# Nanobody variants against the cyanophage baseplate Pam3 plug gp18 domain-containing protein

The target was a cyanophage baseplate Pam3 plug gp18 domain-containing protein from Lactobacillaceae, possibly represented by a single domain. The site comprised β-strands bearing polar and hydrophobic side chains, bordered by acidic loops.

Target sequence: MPVRPYIDFDVDDLPETFEQDLDGTTYLISLTYNDEGDFFVFTLMEDDETPIVSEKLILNQPLFQELPPDERLPTTPLVPMDESGQAKRVSIDNFMDTVFLCEDVLPNDGTDIGELPIDGDWTGGLDG

Starting nanobody: EVQLVESGGGVVQPGGSLRLSCAASGFTFRILTRYWYRQAAGIERELIASIGFRGKTKYVDSVKGRFTISRDNSENTMYLQMNSLRAEDTGLYYCAADILVLDPVDGYLELYWGQGTLVTVSS

Here is the predicted structure of the unmutated complex.
């Protein structure tokens, strides 16, 4: 399990749509896998299924950063992060195994973001 | 290259019924929220019904109880069943959809529109 909160879902069930609370607001999230390019697309919707935005998941690139101001967007960025330190991109082979879509917040145990194992020192998979 | 095409418009007497269809075609895409709009002469286009990806429907008060939006995901088609038609329902009817378009390197959300189908309610 990653140290940060992350979006929990089953990659075998894609395309999938589910509710997620972000910053105290309930959203509807849709994840779509594009098998031609081996990548994932995250679509954010209001809980009434009104689409807000879609973005491709890119390793270490926060969602929602390049968008025009929109009050509907969560303020905490979601970031695909690699707990193993070895991934070069988000792919079907690593998503929800060693790469997770995490909330970009400090872990509750007081660990600084820069203190996590990276660069091949990380041997952790999912805990539990 | 994604296209929406309406059909089923025509002339009908007051109290009558029509069923509009809207078919999506093109290369790789995923339809999210679907809409029906209408436009009477001299009036801005108005949203009258929507159906979400998971089937949640919404209607404006003027059509509630008379119109039913529905979809058939296996055919990428949506419908508007219009019952108890009135003269004020006369206008151009447009389908629209928020569509996730997938190409080999990206996926993006865009709103697509049909060309419209005319409904005339008259004696």
């Amino acid at each position: 399990m990653p140290v940060r909160p992350y979006i929990d879902f089953d990659v075998d069930d894609l395309p999938e749509t589910f509710e997620q609370d972000l910053d105290g607001t309930t959203y509807l999230i849709s994840l779509t896998y594009n098998d031609e390019g081996d990548f994932f697309v995250f679509t954010l919707m209001e809980d009434d299924e009104t689409p807000i935005v879609s973005e491709k998941l890119i390793l270490n690139q926060p969602l929602f950063q390049e968008l025009p101001p929109d009050e509907r967007l969560p303020t905490t960025p979601l970031v695909p992060m690699d707990e193993s330190g070895q991934a070069k991109r988000v792919s079907i082979d690593n998503f929800m195994d060693t790469v997770f879509l995490c909330e970009d917040v400090l872990p509750n145990d007081g660990t600084d973001i820069g203190e996590l194992p990276i660069d091949g020192d990380w041997t952790g998979g999912l805990d539990g | 290259e994604v296209q929406l095409v309406e059909s089923g418009g025509g002339v009908v007497q007051p109290g009558g019924s029509l069923r509009l269809s809207c078919a999506a075609s093109g290369f790789t895409f995923r339809i999210l929220t679907r809409y029906w709009y209408r436009q009477a002469a001299g009036i801005e286009r108005e949203l009258i019904a929507s159906i979400g990806f998971r089937g949640k429907t919404k209607y404006v008060d003027s059509v509630k109880g008379r119109f039913t939006i529905s979809r058939d995901n296996s055919e990428n088609t949506m419908y508007l069943q219009m019952n108890s038609l009135r003269a004020e329902d006369t206008g151009l009817y447009y389908c629209a959809a928020d569509i996730l378009v997938l190409d080999p390197v990206d996926g993006y959300l865009e709103l697509y529109w049909g060309q419209g189908t005319l409904v005339t309610v008259s004696s």

All structures, and all gains, losses and neutral outcomes, were computed rather than measured. Each variant was made from and compared with the reference, the best design at that point. Numbering is sequential along each chain and follows no antibody scheme.

## L100Y

Predicted binding was far weaker with L100Y. Leu100 in CDR3 had packed against target strand residues Thr32 and Val41, whereas the variant could not be placed reliably. The aromatic ring may have been too large for this spot.

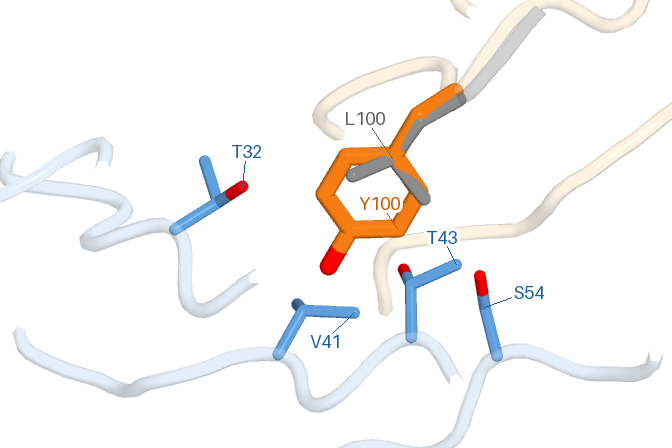
L100Y laid onto the reference pose near target Thr32 and Val41, with the old side chain gray, the new one orange and target residues blue. In every panel, a dashed line is a polar contact in that particular model; the text goes by what most predictions agree on, which may be fewer bonds.

## R54N + L100Q

R54N + L100Q was far inferior by the score. Arg54 in CDR2 had lain against target Thr17, Leu28 and Glu49, but no dependable pose emerged for the variant. Shortening this residue, making Leu100 polar, or both could have been responsible.

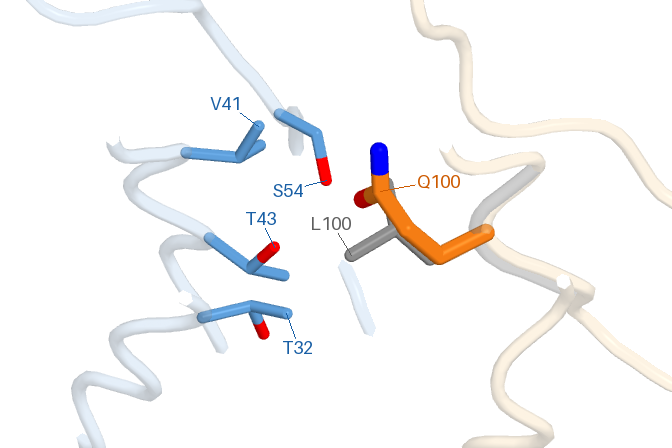
L100Q laid onto the reference pose near target Thr32 and Val41.

## D103T

With D103T, the modelled interface improved, and this variant became the reference. Both residues at this CDR3 position hydrogen-bonded through their backbone to target Asn34, so the contacts did not explain the gain. Removing a negative charge near an acidic surface may have helped.

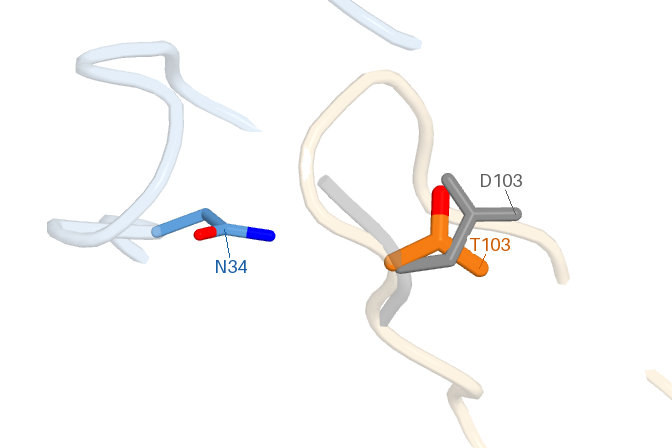
D103T beside target Asn34.

## R30M + T103L

Computed binding went down with R30M + T103L. In CDR1, Met30 touched target Pro15 and Thr32 but lacked arginine's hydrogen bonds to target Ser30 and Thr32. Leu103 kept the backbone bond to target Asn34. The missing bonds were a plausible cause, although the mutations were not separated.

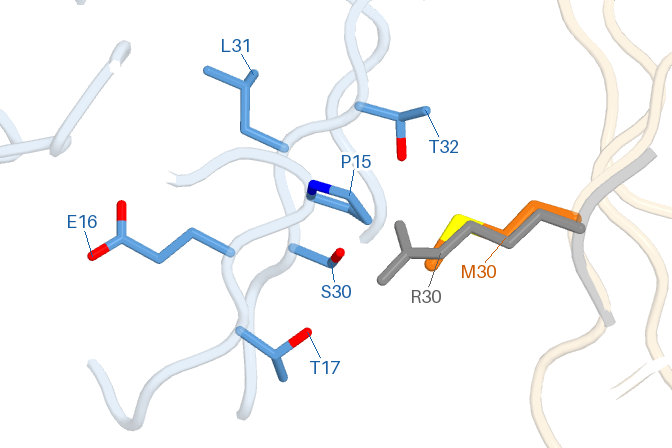
R30M with target Pro15, Ser30 and Thr32.

## T103F

T103F made predicted binding much weaker. Thr103 had bonded to target Asn34, while the phenylalanine variant had no reliable pose. A bulky ring may have hindered the loop from presenting its backbone.

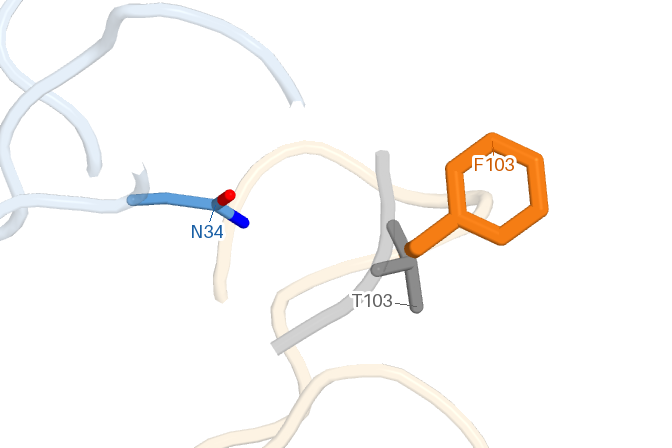
T103F beside target Asn34.

## G107W

The modelled interface deteriorated sharply with G107W. Gly107 in CDR3 had only grazed target Phe39, Val41 and Lys56, and the variant could not be positioned with confidence. Tryptophan may have lacked room, or the loop may have needed glycine's flexibility.

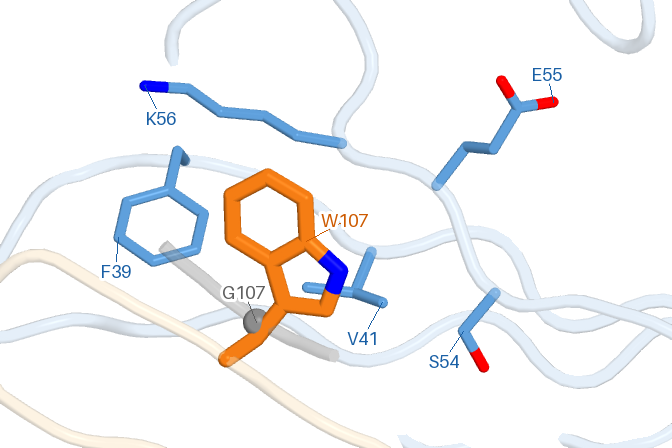
G107W near target Phe39, Val41 and Lys56.

## F53L

F53L was superior by the score and was carried forward. Leu53 in CDR2 retained the packing against target Thr17 and the backbone bond to target Glu49, and also reached target Met45. Neighbouring binder Arg54 gained a salt bridge with target Glu19. The smaller, branched side chain may have let the loop settle more snugly on the strands.

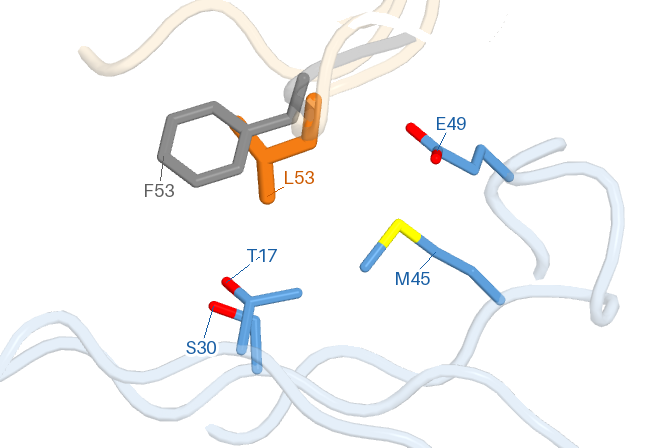
F53L with target Thr17, Met45 and Glu49.

## T28N + K56R

T28N + K56R left computed binding essentially unchanged, and the reference was retained. Thr28 in CDR1 had made no steady contact, whereas Asn28 hydrogen-bonded to target Asn34 and Glu36. In CDR2, Arg56 exchanged lysine's packing against target Glu49 for a bond to the backbone of target Asp47. The added hydrogen bonds thus brought no net benefit.

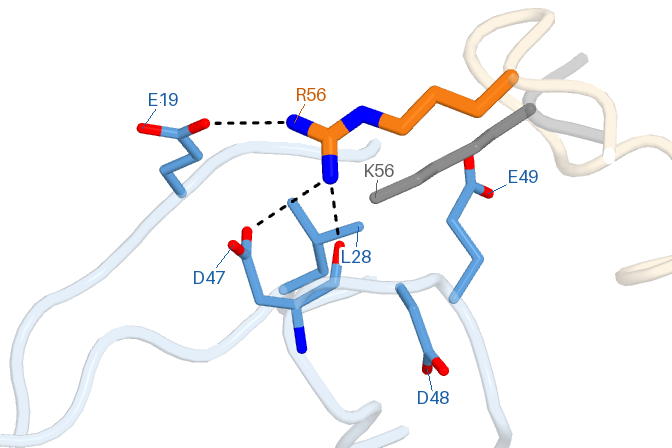
K56R near target Asp47, Asp48 and Glu49.

## T33A + K56R

Predicted binding was stronger with T33A + K56R, which became the reference. Ala33 in CDR1 stayed against target Pro51 but gave up threonine's bond to the backbone of target Glu49. Arg56 lay against target Asp48 as well as Glu49, and the backbones of binder Gly55 and Arg56 both gained bonds to Glu49. Binder Leu32 lost its contact with target Pro51.

CDR2 appeared to grip the acidic loop more fully. Neither mutation could be credited alone, as K56R was only tested in pairs.

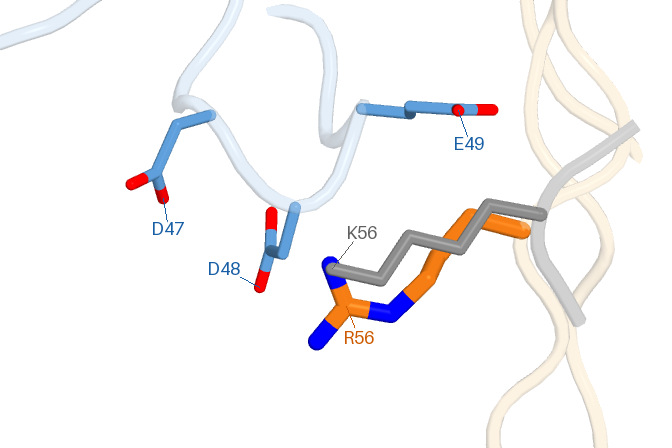
K56R with target Asp47, Asp48 and Glu49.

## R54Y + K58Y

Computed binding went down steeply with R54Y + K58Y. Both CDR2 salt bridges disappeared, from Arg54 to target Glu19 and from Lys58 to target Asp48. Tyr54 still packed against target Thr17 and Leu28, while Tyr58 made no lasting contact. New bonds from Tyr54 and Arg56 to the target backbone, at Thr17 and Asp47 respectively, apparently could not replace the charge pairing.

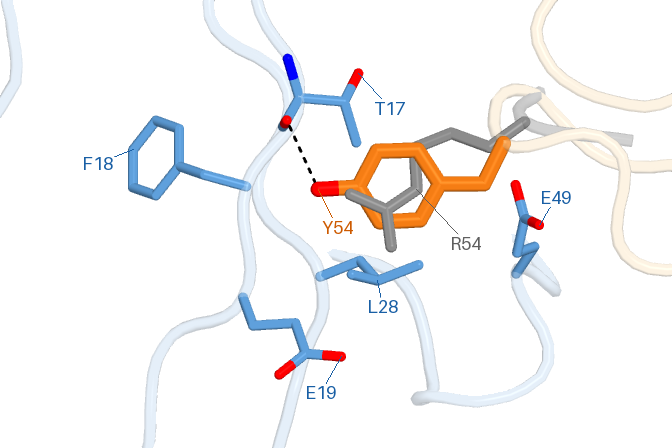
R54Y with target Thr17, Glu19, Leu28 and Glu49.

## L32I

L32I was about equal to the reference by the score and was not kept. Leu32 in CDR1 had rested on target Thr43. Ile32 instead met target Met45 and Pro51, while binder Leu109 lost contact with Pro51, suggesting an even exchange of hydrophobic packing.

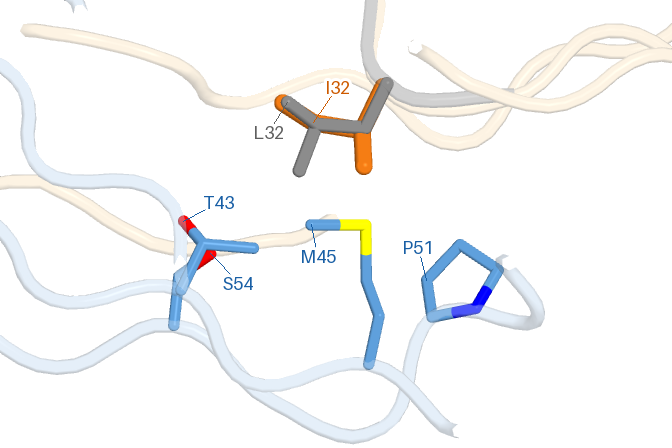
L32I among target Thr43, Met45 and Pro51.

## D106E

D106E caused the modelled interface to deteriorate greatly. Asp106 in CDR3 had lightly brushed target Asn34, Phe39 and Lys56. The variant adopted a different pose, with Glu106 near the like charge of target Glu49. That pairing was presumably unfavorable, but the contacts did not explain why the nanobody moved.

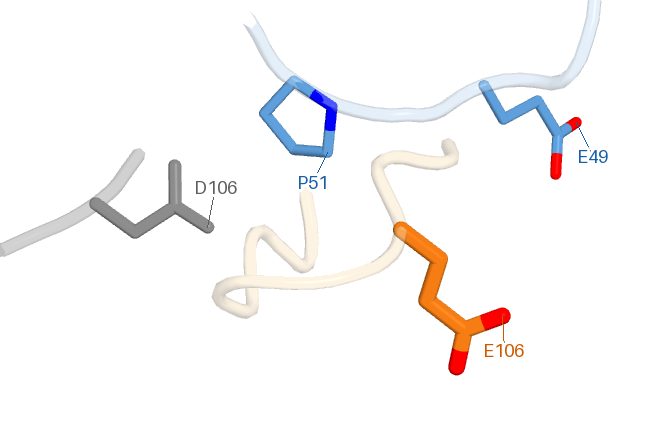
D106E near target Glu49 and Pro51, with the old binder laid onto the new pose.

## L100N

With L100N, predicted binding was far weaker, and no trustworthy pose was obtained. Asparagine is close to leucine in size but polar, suggesting that the patch at target Thr32 and Val41 required hydrophobic character as well as fit.

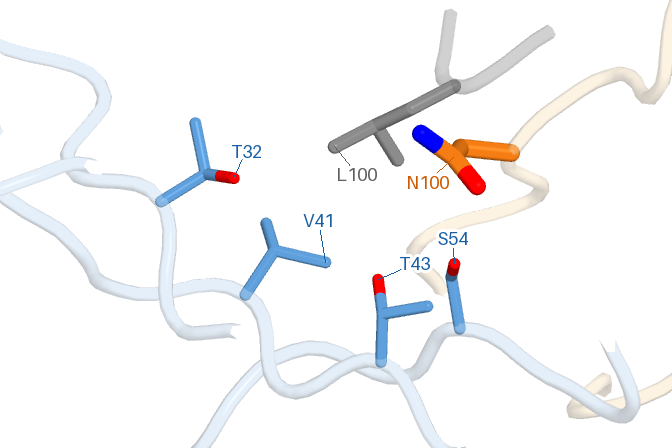
L100N laid onto the reference pose near target Thr32 and Val41.

## L102Y

L102Y proved far inferior by the score. Leu102 in CDR3 had made only glancing contacts, whereas Tyr102 hydrogen-bonded to target Thr32 and packed against target Asn34, Phe39 and Val41. However, binder Arg30 and Thr103 lost their bonds to target Thr32 and Asn34, and binder Pro104 left target Glu36. Despite some added packing by binder Arg30 and Arg54, the ring seemed to displace better interactions than it supplied.

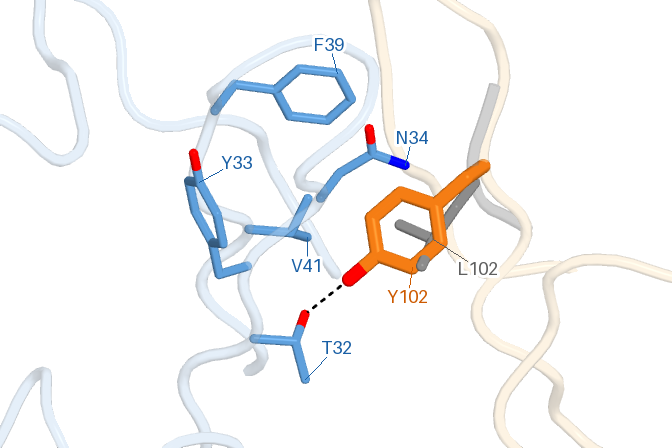
L102Y with target Thr32, Asn34, Phe39 and Val41.

## R30G

R30G sent computed binding sharply down. Arg30 had packed against target Pro15 and bonded to target Ser30 and Thr32. In the altered pose, Gly30 merely skimmed target Tyr33, Asn34 and Asp35, consistent with arginine having anchored CDR1.

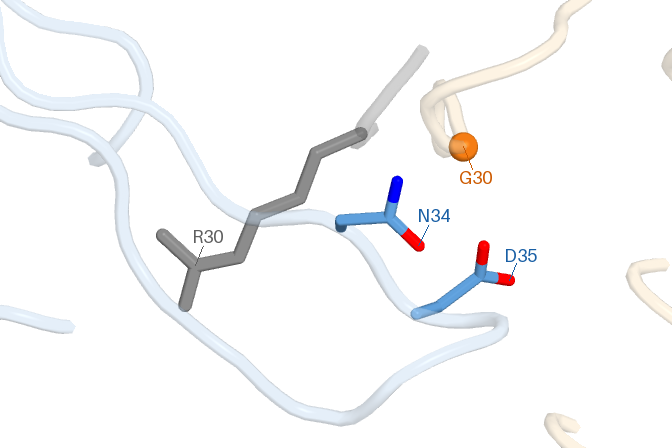
R30G near target Asn34 and Asp35, with the old binder laid onto the new pose.

## L32N + K58R

The modelled interface deteriorated severely with L32N + K58R, and the pose changed. Asn32 traded leucine's packing against target Thr43 for faint contact with target Tyr33 and Asp35. Arg58 formed its salt bridge with target Asp13 instead of Asp48. Since K58R preserved charge, the polar residue at position 32 was a plausible but unproven cause.

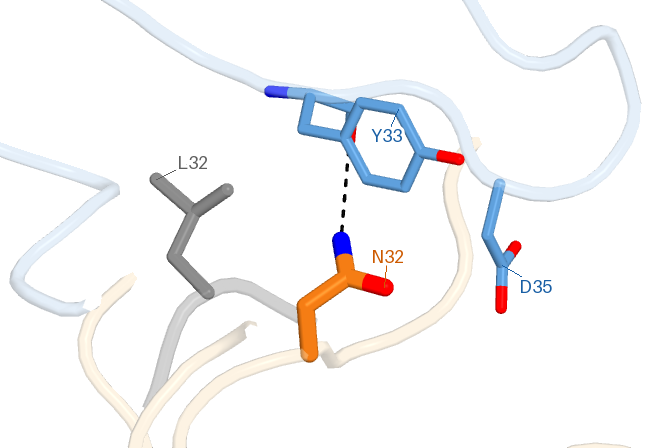
L32N near target Tyr33 and Asp35, with the old binder laid onto the new pose.

## G55Y + L100T

Predicted binding was much weaker for G55Y + L100T, which yielded no reliable pose. Tyrosine may have distorted CDR2 where Gly55 had bonded to target Glu49, and threonine may have covered target Thr32 and Val41 less well than leucine. Their effects could not be separated.

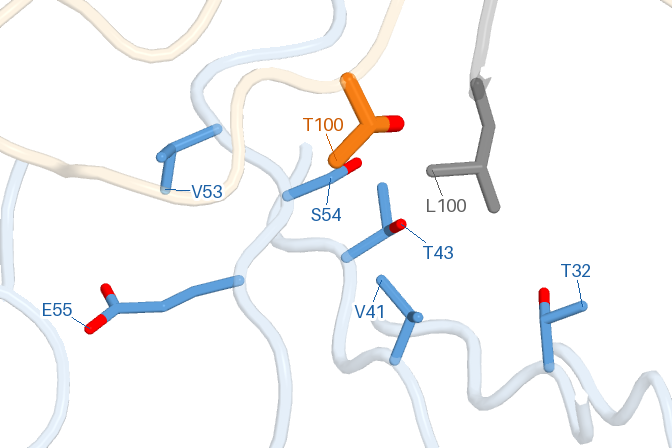
L100T laid onto the reference pose near target Thr32 and Val41.

## T33A + F53L + K56R + D103T

The best design overall carried these four mutations. It was far superior to the start by the score, and its interface was predicted with confidence.

Final nanobody: EVQLVESGGGVVQPGGSLRLSCAASGFTFRILARYWYRQAAGIERELIASIGLRGRTKYVDSVKGRFTISRDNSENTMYLQMNSLRAEDTGLYYCAADILVLTPVDGYLELYWGQGTLVTVSS

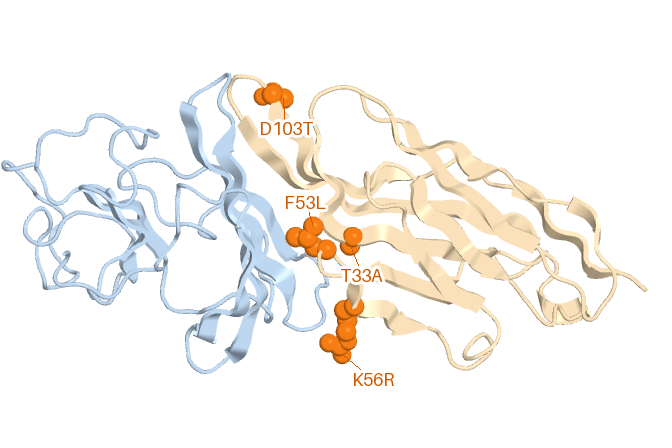
The final complex, with the target pale blue, the binder pale orange and side chains differing from the start as orange spheres.

The predictions favored a basic CDR2 facing the target's acidic residues. Binder Arg54 and Lys58 paired with target Glu19 and Asp48, while the backbone of binder residues 53 to 56 bonded to target Glu49. Leucine was preferred to phenylalanine at binder position 53, and Ala33 with Arg56 was favored as a pair.

On the strands, the models favored binder Arg30 for hydrogen bonding, leucine at 100 and an aliphatic residue at 32, with a small, neutral threonine at 103 beside target Asn34. They argued against aromatic side chains at binder positions 100, 102, 103 and 107, polar residues at 100, glutamate at 106, and giving up Arg30 or the CDR2 salt bridges.